# Design review: a nanobody against a putative Hyphomicrobiales acetyltransferase

Target, the putative acetyltransferase (possibly a single domain): MREADVPALAAMRRDDELQAQLLTVADALDDNAMAAWIERRTGEPGGAFQVVADARSEAFLGFVQVSHVHRRNRVGQGGLALASHARGQGFGHEAMALLLDYAARRLGLTKLMAEIRADNAASLRVHHAAGYRTVGLMTGHFHGRDGVHDVALLERHLGDMAS

Starting nanobody: QWQLVESGGGLVQAGGSLRLSCTASGFTLSSYNMGWYRQTAGNEREWVAFINRGGRTKYADSVEGRFTISRDNAKNTVYLQMNSLKPEDTAVYYCAAFPGGVVLRGFAHYWGQGTPVTVSS

A model of the two together, with the target as the first chain:
Amino acid sequence: MREADVPALAAMRRDDELQAQLLTVADALDDNAMAAWIERRTGEPGGAFQVVADARSEAFLGFVQVSHVHRRNRVGQGGLALASHARGQGFGHEAMALLLDYAARRLGLTKLMAEIRADNAASLRVHHAAGYRTVGLMTGHFHGRDGVHDVALLERHLGDMAS
Amino acid sequence: QWQLVESGGGLVQAGGSLRLSCTASGFTLSSYNMGWYRQTAGNEREWVAFINRGGRTKYADSVEGRFTISRDNAKNTVYLQMNSLKPEDTAVYYCAAFPGGVVLRGFAHYWGQGTPVTVSS
């Protein structure tokens, strides 16, 4: 992450619709809250937070995250978010491939989990195309500003990334 | 270990040529698109050349006609042949591997450590 990425990351955190798709609500939106949020995301022990950038232009496109890493079991929770200008262009599929490779090769994980709003068809398609399997539906799992939402639980075994 | 290692940089006179190499270990280059980038002190990294898995190439306007990117998947290596070098080409040159049009900015093993090139006038 570069210092120049901070305004774009802050804009994503201030995007209430995006945050609701990521199963969260940002309660404070001032500059101190943005800096604190970035520090928490980049400082998670055993995890990762990586900016997704255009390979040619290096323009900011979004981020990937691995959180809730269990070191002995080698399992973590994967996250992917694109800035609004980067959506609908196939970058989600590409960023997902990078996340899986990073988790397997850099973090040594054998499996990623994902939690996705059941009504987020676009995210579900990206995850299924990347080899995730839906393993359950967690009813009433996310309490957003507009109501309660079901969340699909997905897993991706990373054994095929080791070659 | 997943690594990209650049080599072939050095000092060269204007009008001269250099060939940079980037060799992968720990993964197979044939599954990736490859690029060359360069950086001068105090500036952001600049894209130079790109080659996809199928061998199709693209170049920055500033180097087109002078630089050639190529790959040898059997040697797990990508090359940058730099001809008609100018002082403006002076930079640290990096290679990168990516599955498509995106990279992870903080993921060191998708990027090499760089090889310096100095073109004297």

The site spans a target strand around Q50 to A53, the following loop, a helix from F91 to R106, and the charged N-terminus. Binder CDR3 pairs with the strand and rests its V102 and L104 on largely hydrophobic residues of strand and helix.

Every structure and outcome here is computed, and none is measured. Numbering is sequential along each chain, not an antibody scheme. Each round changes the binder and is judged against the baseline, the best design so far.

## Round 1: P99->F + V103->M

This CDR3 pair ranks far better and becomes the baseline. Where proline touches only target L98, F99 spreads across A97, L98 and D101 of the target helix. M103 keeps valine's backbone hydrogen bond to target A53 and its packing on A53 and A55. The ring's wider coverage is a plausible cause, though neither change is tested alone.

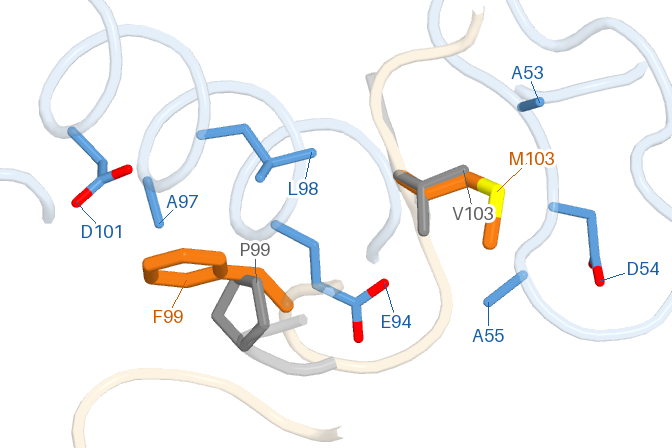
P99->F + V103->M near target A53, A55, L98 and D101, with old side chains gray, new ones orange and target residues blue. Each close-up shows one of several predicted models, with close polar atoms joined by dashes; the text goes by what most predictions agree on, which may be fewer bonds.

## Round 2: M103->K + H109->W

The result is a large predicted loss. The variant cannot be placed confidently, so its contacts are unknown. In the baseline, M103 lies on target A53 and A55, and H109 on target R106. Lysine's charge may suit those alanines poorly, but tryptophan could also be responsible.

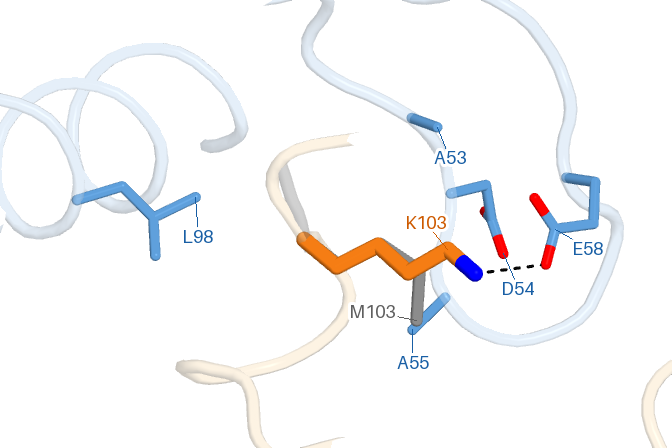
M103->K beside target A53, D54 and A55.

## Round 3: L104->F + F107->A

These changes bring a large predicted gain and are carried forward. F104 keeps leucine's contacts with target Q50, L98 and Y102 and adds V52 and V64, apparently filling the space between strand and helix more fully. Binder F107 only grazes the target, whereas the backbone of A107 hydrogen-bonds to target Q50. Both may contribute.

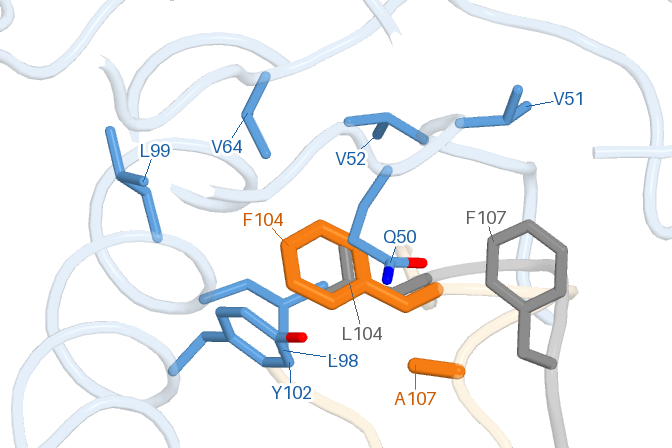
L104->F + F107->A among target Q50, V52, V64, L98 and Y102.

## Round 4: M103->V + R105->I

This variant ranks far worse. Valine reproduces methionine's contacts. Isoleucine makes a backbone hydrogen bond with target V51, but gives up arginine's salt bridge to target D5 and its bond to the target E58 backbone. Losing those polar links is the more visible explanation.

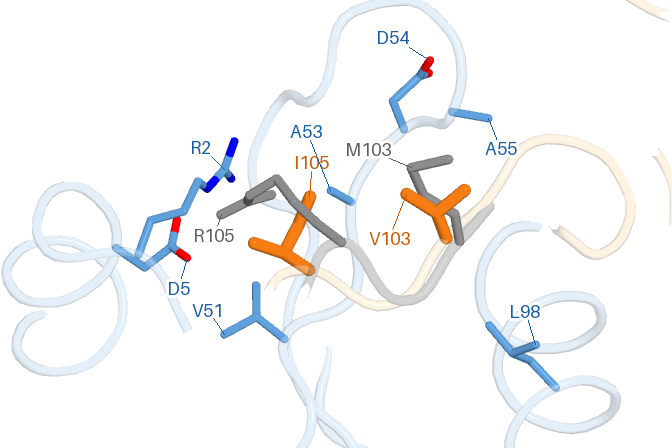
M103->V + R105->I with target R2, D5, V51 and A53.

## Round 5: M103->V + A107->F

Restoring these two starting residues gives a large predicted loss, and no reliable binding geometry emerges. A ring at 107 might crowd a loop that now carries F104, or methionine may matter more than its contacts suggest.

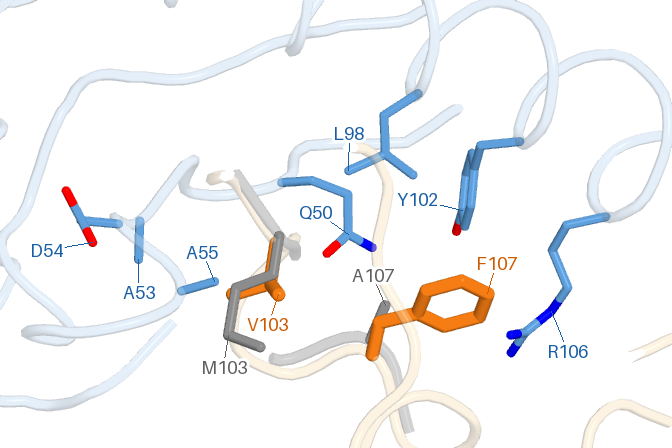
M103->V + A107->F near target Q50, A53, A55 and Y102.

## Round 6: F104->Y + H109->W

The pair ranks worse. Y104 retains the ring's packing and hydrogen-bonds to the backbone of target L98 and L99, while W109 touches target Y102 as well as R106. Binder A107 loses its bond to target Q50. The added contacts do not explain the result; burying a hydroxyl may cost more than its bonds repay.

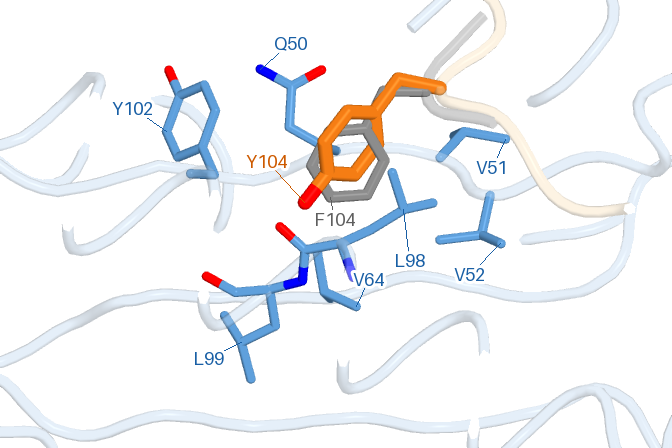
F104->Y among target V52, V64, L98 and L99.

## Round 7: G101->H + R105->W

A large predicted loss follows, with the binder's placement uncertain. In the baseline, the G101 backbone bonds to target A55 and E94, and binder R105 pairs with target D5. Tryptophan cannot supply that charge, a likely cost, while histidine's share is unknown.

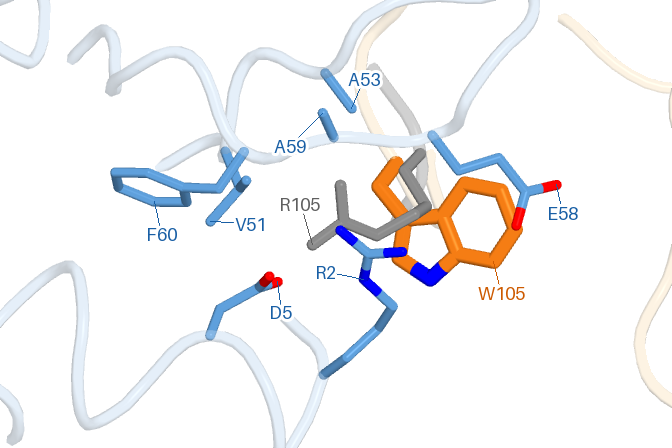
R105->W beside target R2, D5 and E58.

## Round 8: F99->R + G101->H

Together these rank far worse. R99 still touches target A97 and L98 and forms a salt bridge with target D101, and H101 preserves glycine's backbone bonds. A probably exposed ion pair may be a poor substitute for a ring lying against the helix, although histidine could carry a cost of its own.

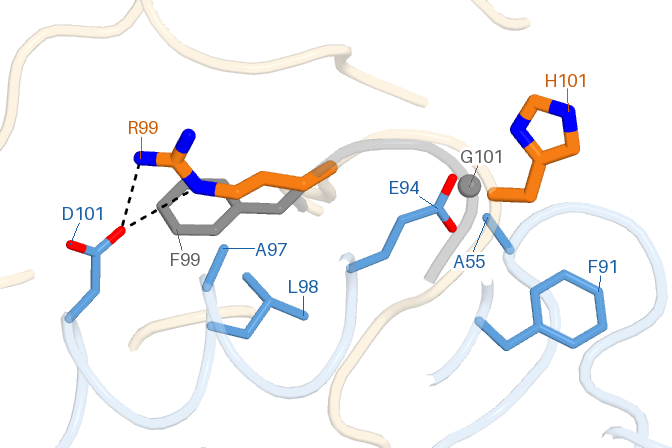
F99->R + G101->H with target A55, E94, L98 and D101.

## Round 9: Y32->K + F98->W

The predicted loss is large. Y32, in CDR1, hydrogen-bonds to target D101 and target R105; lysine finds no lasting partner, perhaps repelled by that arginine. W98 touches target A55 just as phenylalanine does, so its bulk reaches nothing new. Framework R45 also loses its salt bridge to target E58.

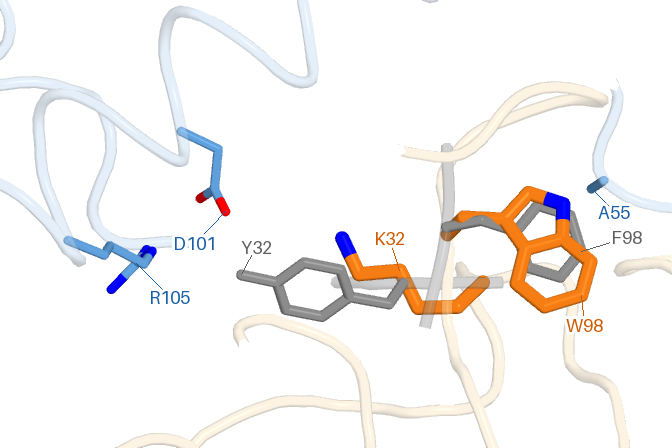
Y32->K + F98->W near target A55, D101 and R105.

## Round 10: Y32->F + F98->W

This combination also ranks far worse, and yields no trustworthy model of the complex. Phenylalanine lacks the hydroxyl that presumably makes tyrosine's bonds to the target helix. Because both changes at 32 come with F98->W, the tryptophan could equally explain both losses.

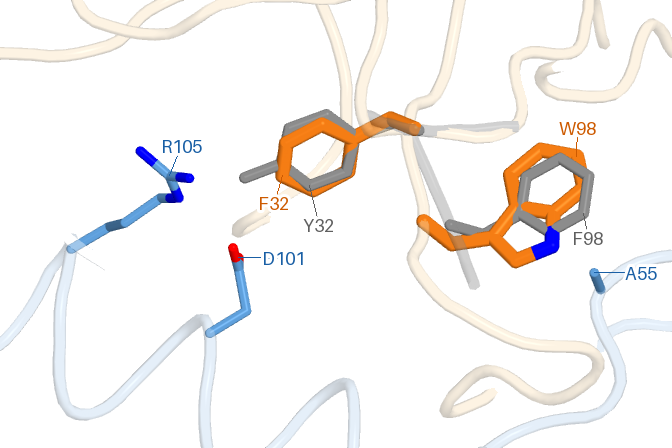
Y32->F + F98->W overlaid on the baseline pose, near target A55, D101 and R105.

## Round 11: F104->L + R105->I

Against the baseline, this is a large predicted loss. Leucine no longer reaches target V64. Isoleucine stays in contact with target R2, A53 and E58, but again has no salt bridge to D5. Looser pocket filling and the missing charge probably add up.

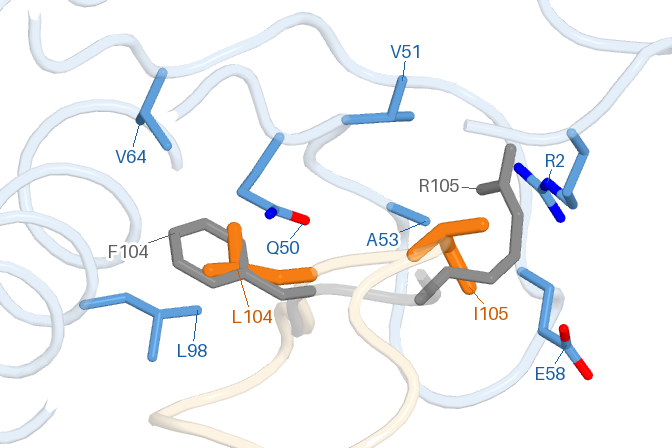
F104->L + R105->I with target R2, E58, V64 and L98.

## Round 12: F50->Y + F104->V

The design ranks far worse. V104 touches only target Q50 and L98, letting go of V52, V64 and Y102, which suggests it is too short for the pocket. In CDR2, Y50 fails to keep phenylalanine's hold on target A55 and R56, so two patches lose packing at once.

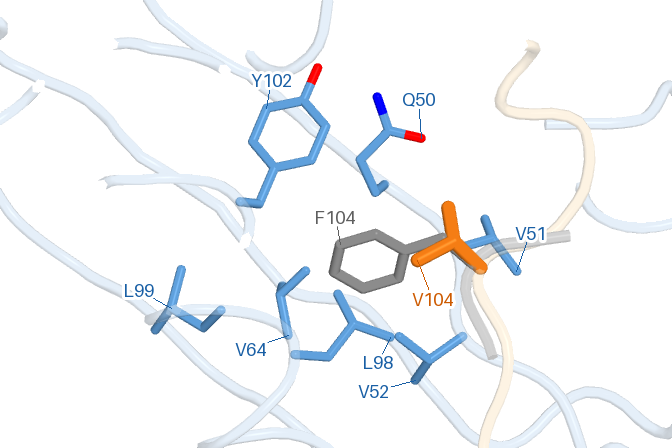
F104->V among target Q50, V52, V64, L98 and Y102.

## Round 13: F50->Q + R105->Q

The two glutamines produce a predicted loss. Binder Q50 has no stable contact where the ring meets target A55 and R56. Q105 hydrogen-bonds to target E58 and the V51 backbone, but cannot form a salt bridge with D5. Neutral polarity may replace only part of what arginine offers.

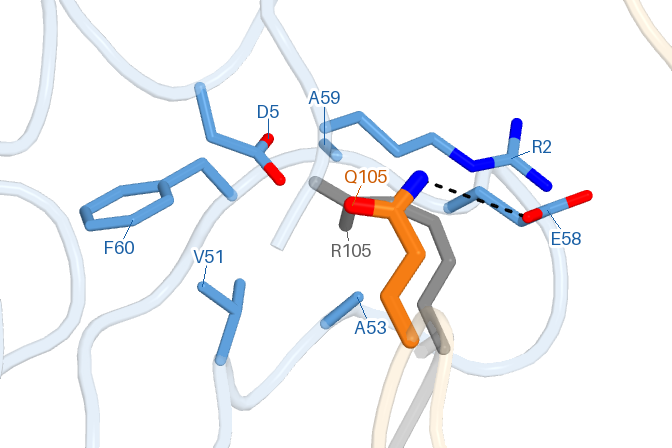
R105->Q beside target R2, D5, V51 and E58.

## Round 14: R105->E + H109->N

This pair ranks far worse, and its docking is unresolved. Glutamate puts a negative charge at a position that faces target D5 and E58 in the baseline, so repulsion is a reasonable inference. The effect of asparagine, replacing the histidine against target R106, cannot be separated out.

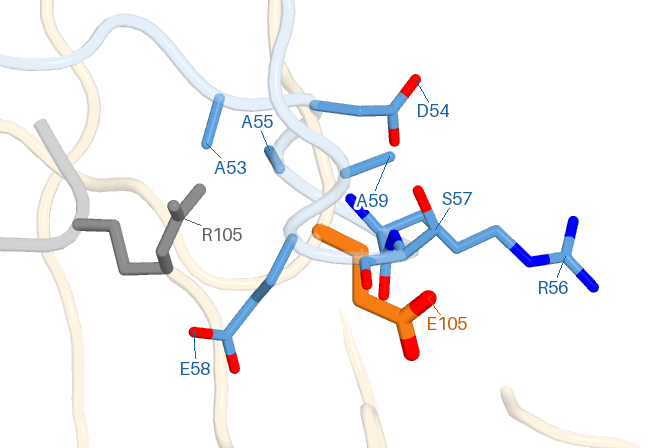
R105->E overlaid on the baseline pose, with target A53 through A59.

## Round 15: G106->D + H109->D

The aspartates give a predicted gain and join the baseline. Glycine scarcely meets the target, whereas D106 forms a salt bridge with target R2 and bonds to the M1 backbone. D109 turns histidine's packing on target R106 into a salt bridge. Matching these arginines appears to outweigh the nearness of D106 to target D5 and the loss of the bond from binder A107 to target Q50.

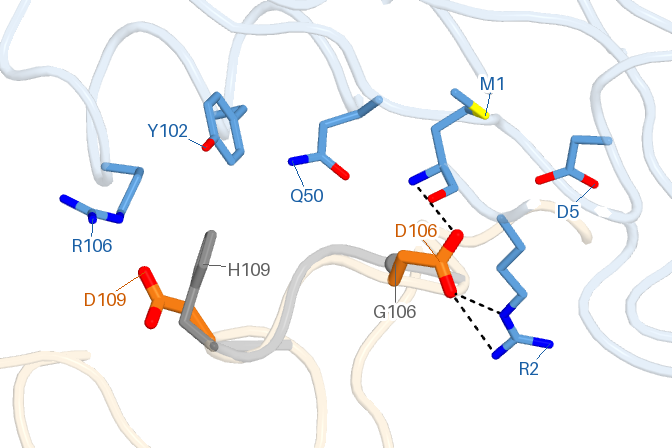
G106->D + H109->D with target M1, R2, D5 and R106.

## Round 16: F50->H + G101->Y

The ranking is essentially unchanged, so the baseline stays. H50 keeps the packing on target A55 and R56 and adds a hydrogen bond to the A55 backbone. Y101 retains its backbone pairing with target A55 but drops the bond to E94. These effects may cancel, and position 101 seems able to hold a large side chain.

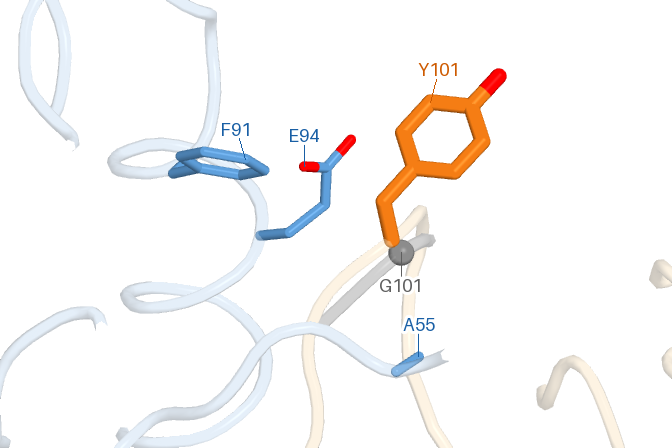
G101->Y near target A55, F91 and E94.

## Round 17: V102->L + D106->G

This variant ranks worse and is set aside. Leucine keeps valine's contacts with target V52, F91 and E94, but trades L98 for A95. Glycine removes the links to target R2 and M1. That fits a useful role for D106, though the shifted packing may also count.

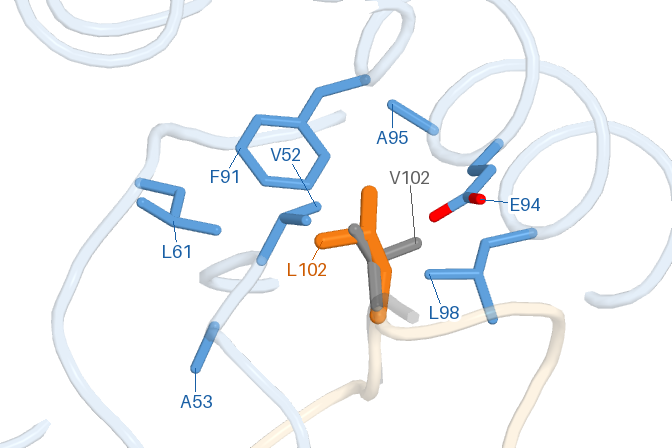
V102->L among target V52, F91, A95 and L98.

## The resulting design

The best design is that of round 15, carrying P99->F + V103->M + L104->F + G106->D + F107->A + H109->D. It ranks far better than the start, and its interface is predicted with confidence.

Final nanobody: QWQLVESGGGLVQAGGSLRLSCTASGFTLSSYNMGWYRQTAGNEREWVAFINRGGRTKYADSVEGRFTISRDNAKNTVYLQMNSLKPEDTAVYYCAAFFGGVMFRDAADYWGQGTPVTVSS

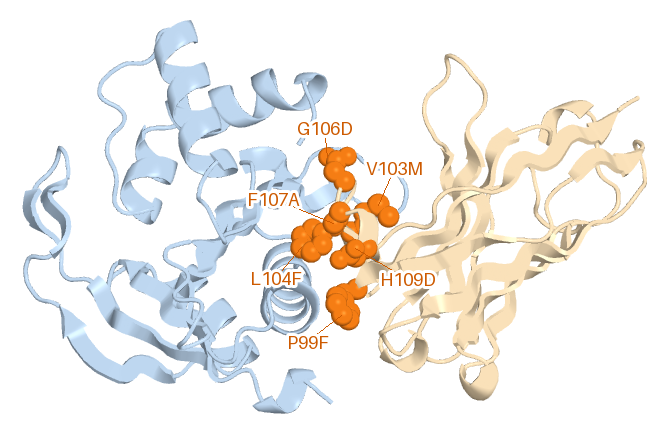
The final complex, with the target pale blue, the binder pale orange and side chains that differ from the start as orange spheres.

## What this target wants

The predictions favor a CDR3 whose backbone pairs with target A55 and A53 through binder positions 101 and 103, surrounded by hydrophobic side chains: phenylalanine at 99 against the helix, valine at 102, methionine at 103, and phenylalanine at 104 between strand and helix.

Around that core they favor complementary charges: binder R105 for target D5, binder D106 for target R2, and binder D109 for target R106. Binder Y32 adds hydrogen bonds to the helix, while binder F50 and F98 cover target A55.

Designs rank worse when they replace binder R105, shrink F104 or give it a hydroxyl, put a positive charge at 99 or 103, or replace Y32 while enlarging F98. Extra hydrogen bonds or salt bridges do not by themselves ensure a predicted gain. Since all changes come in pairs, each single-position preference remains an inference.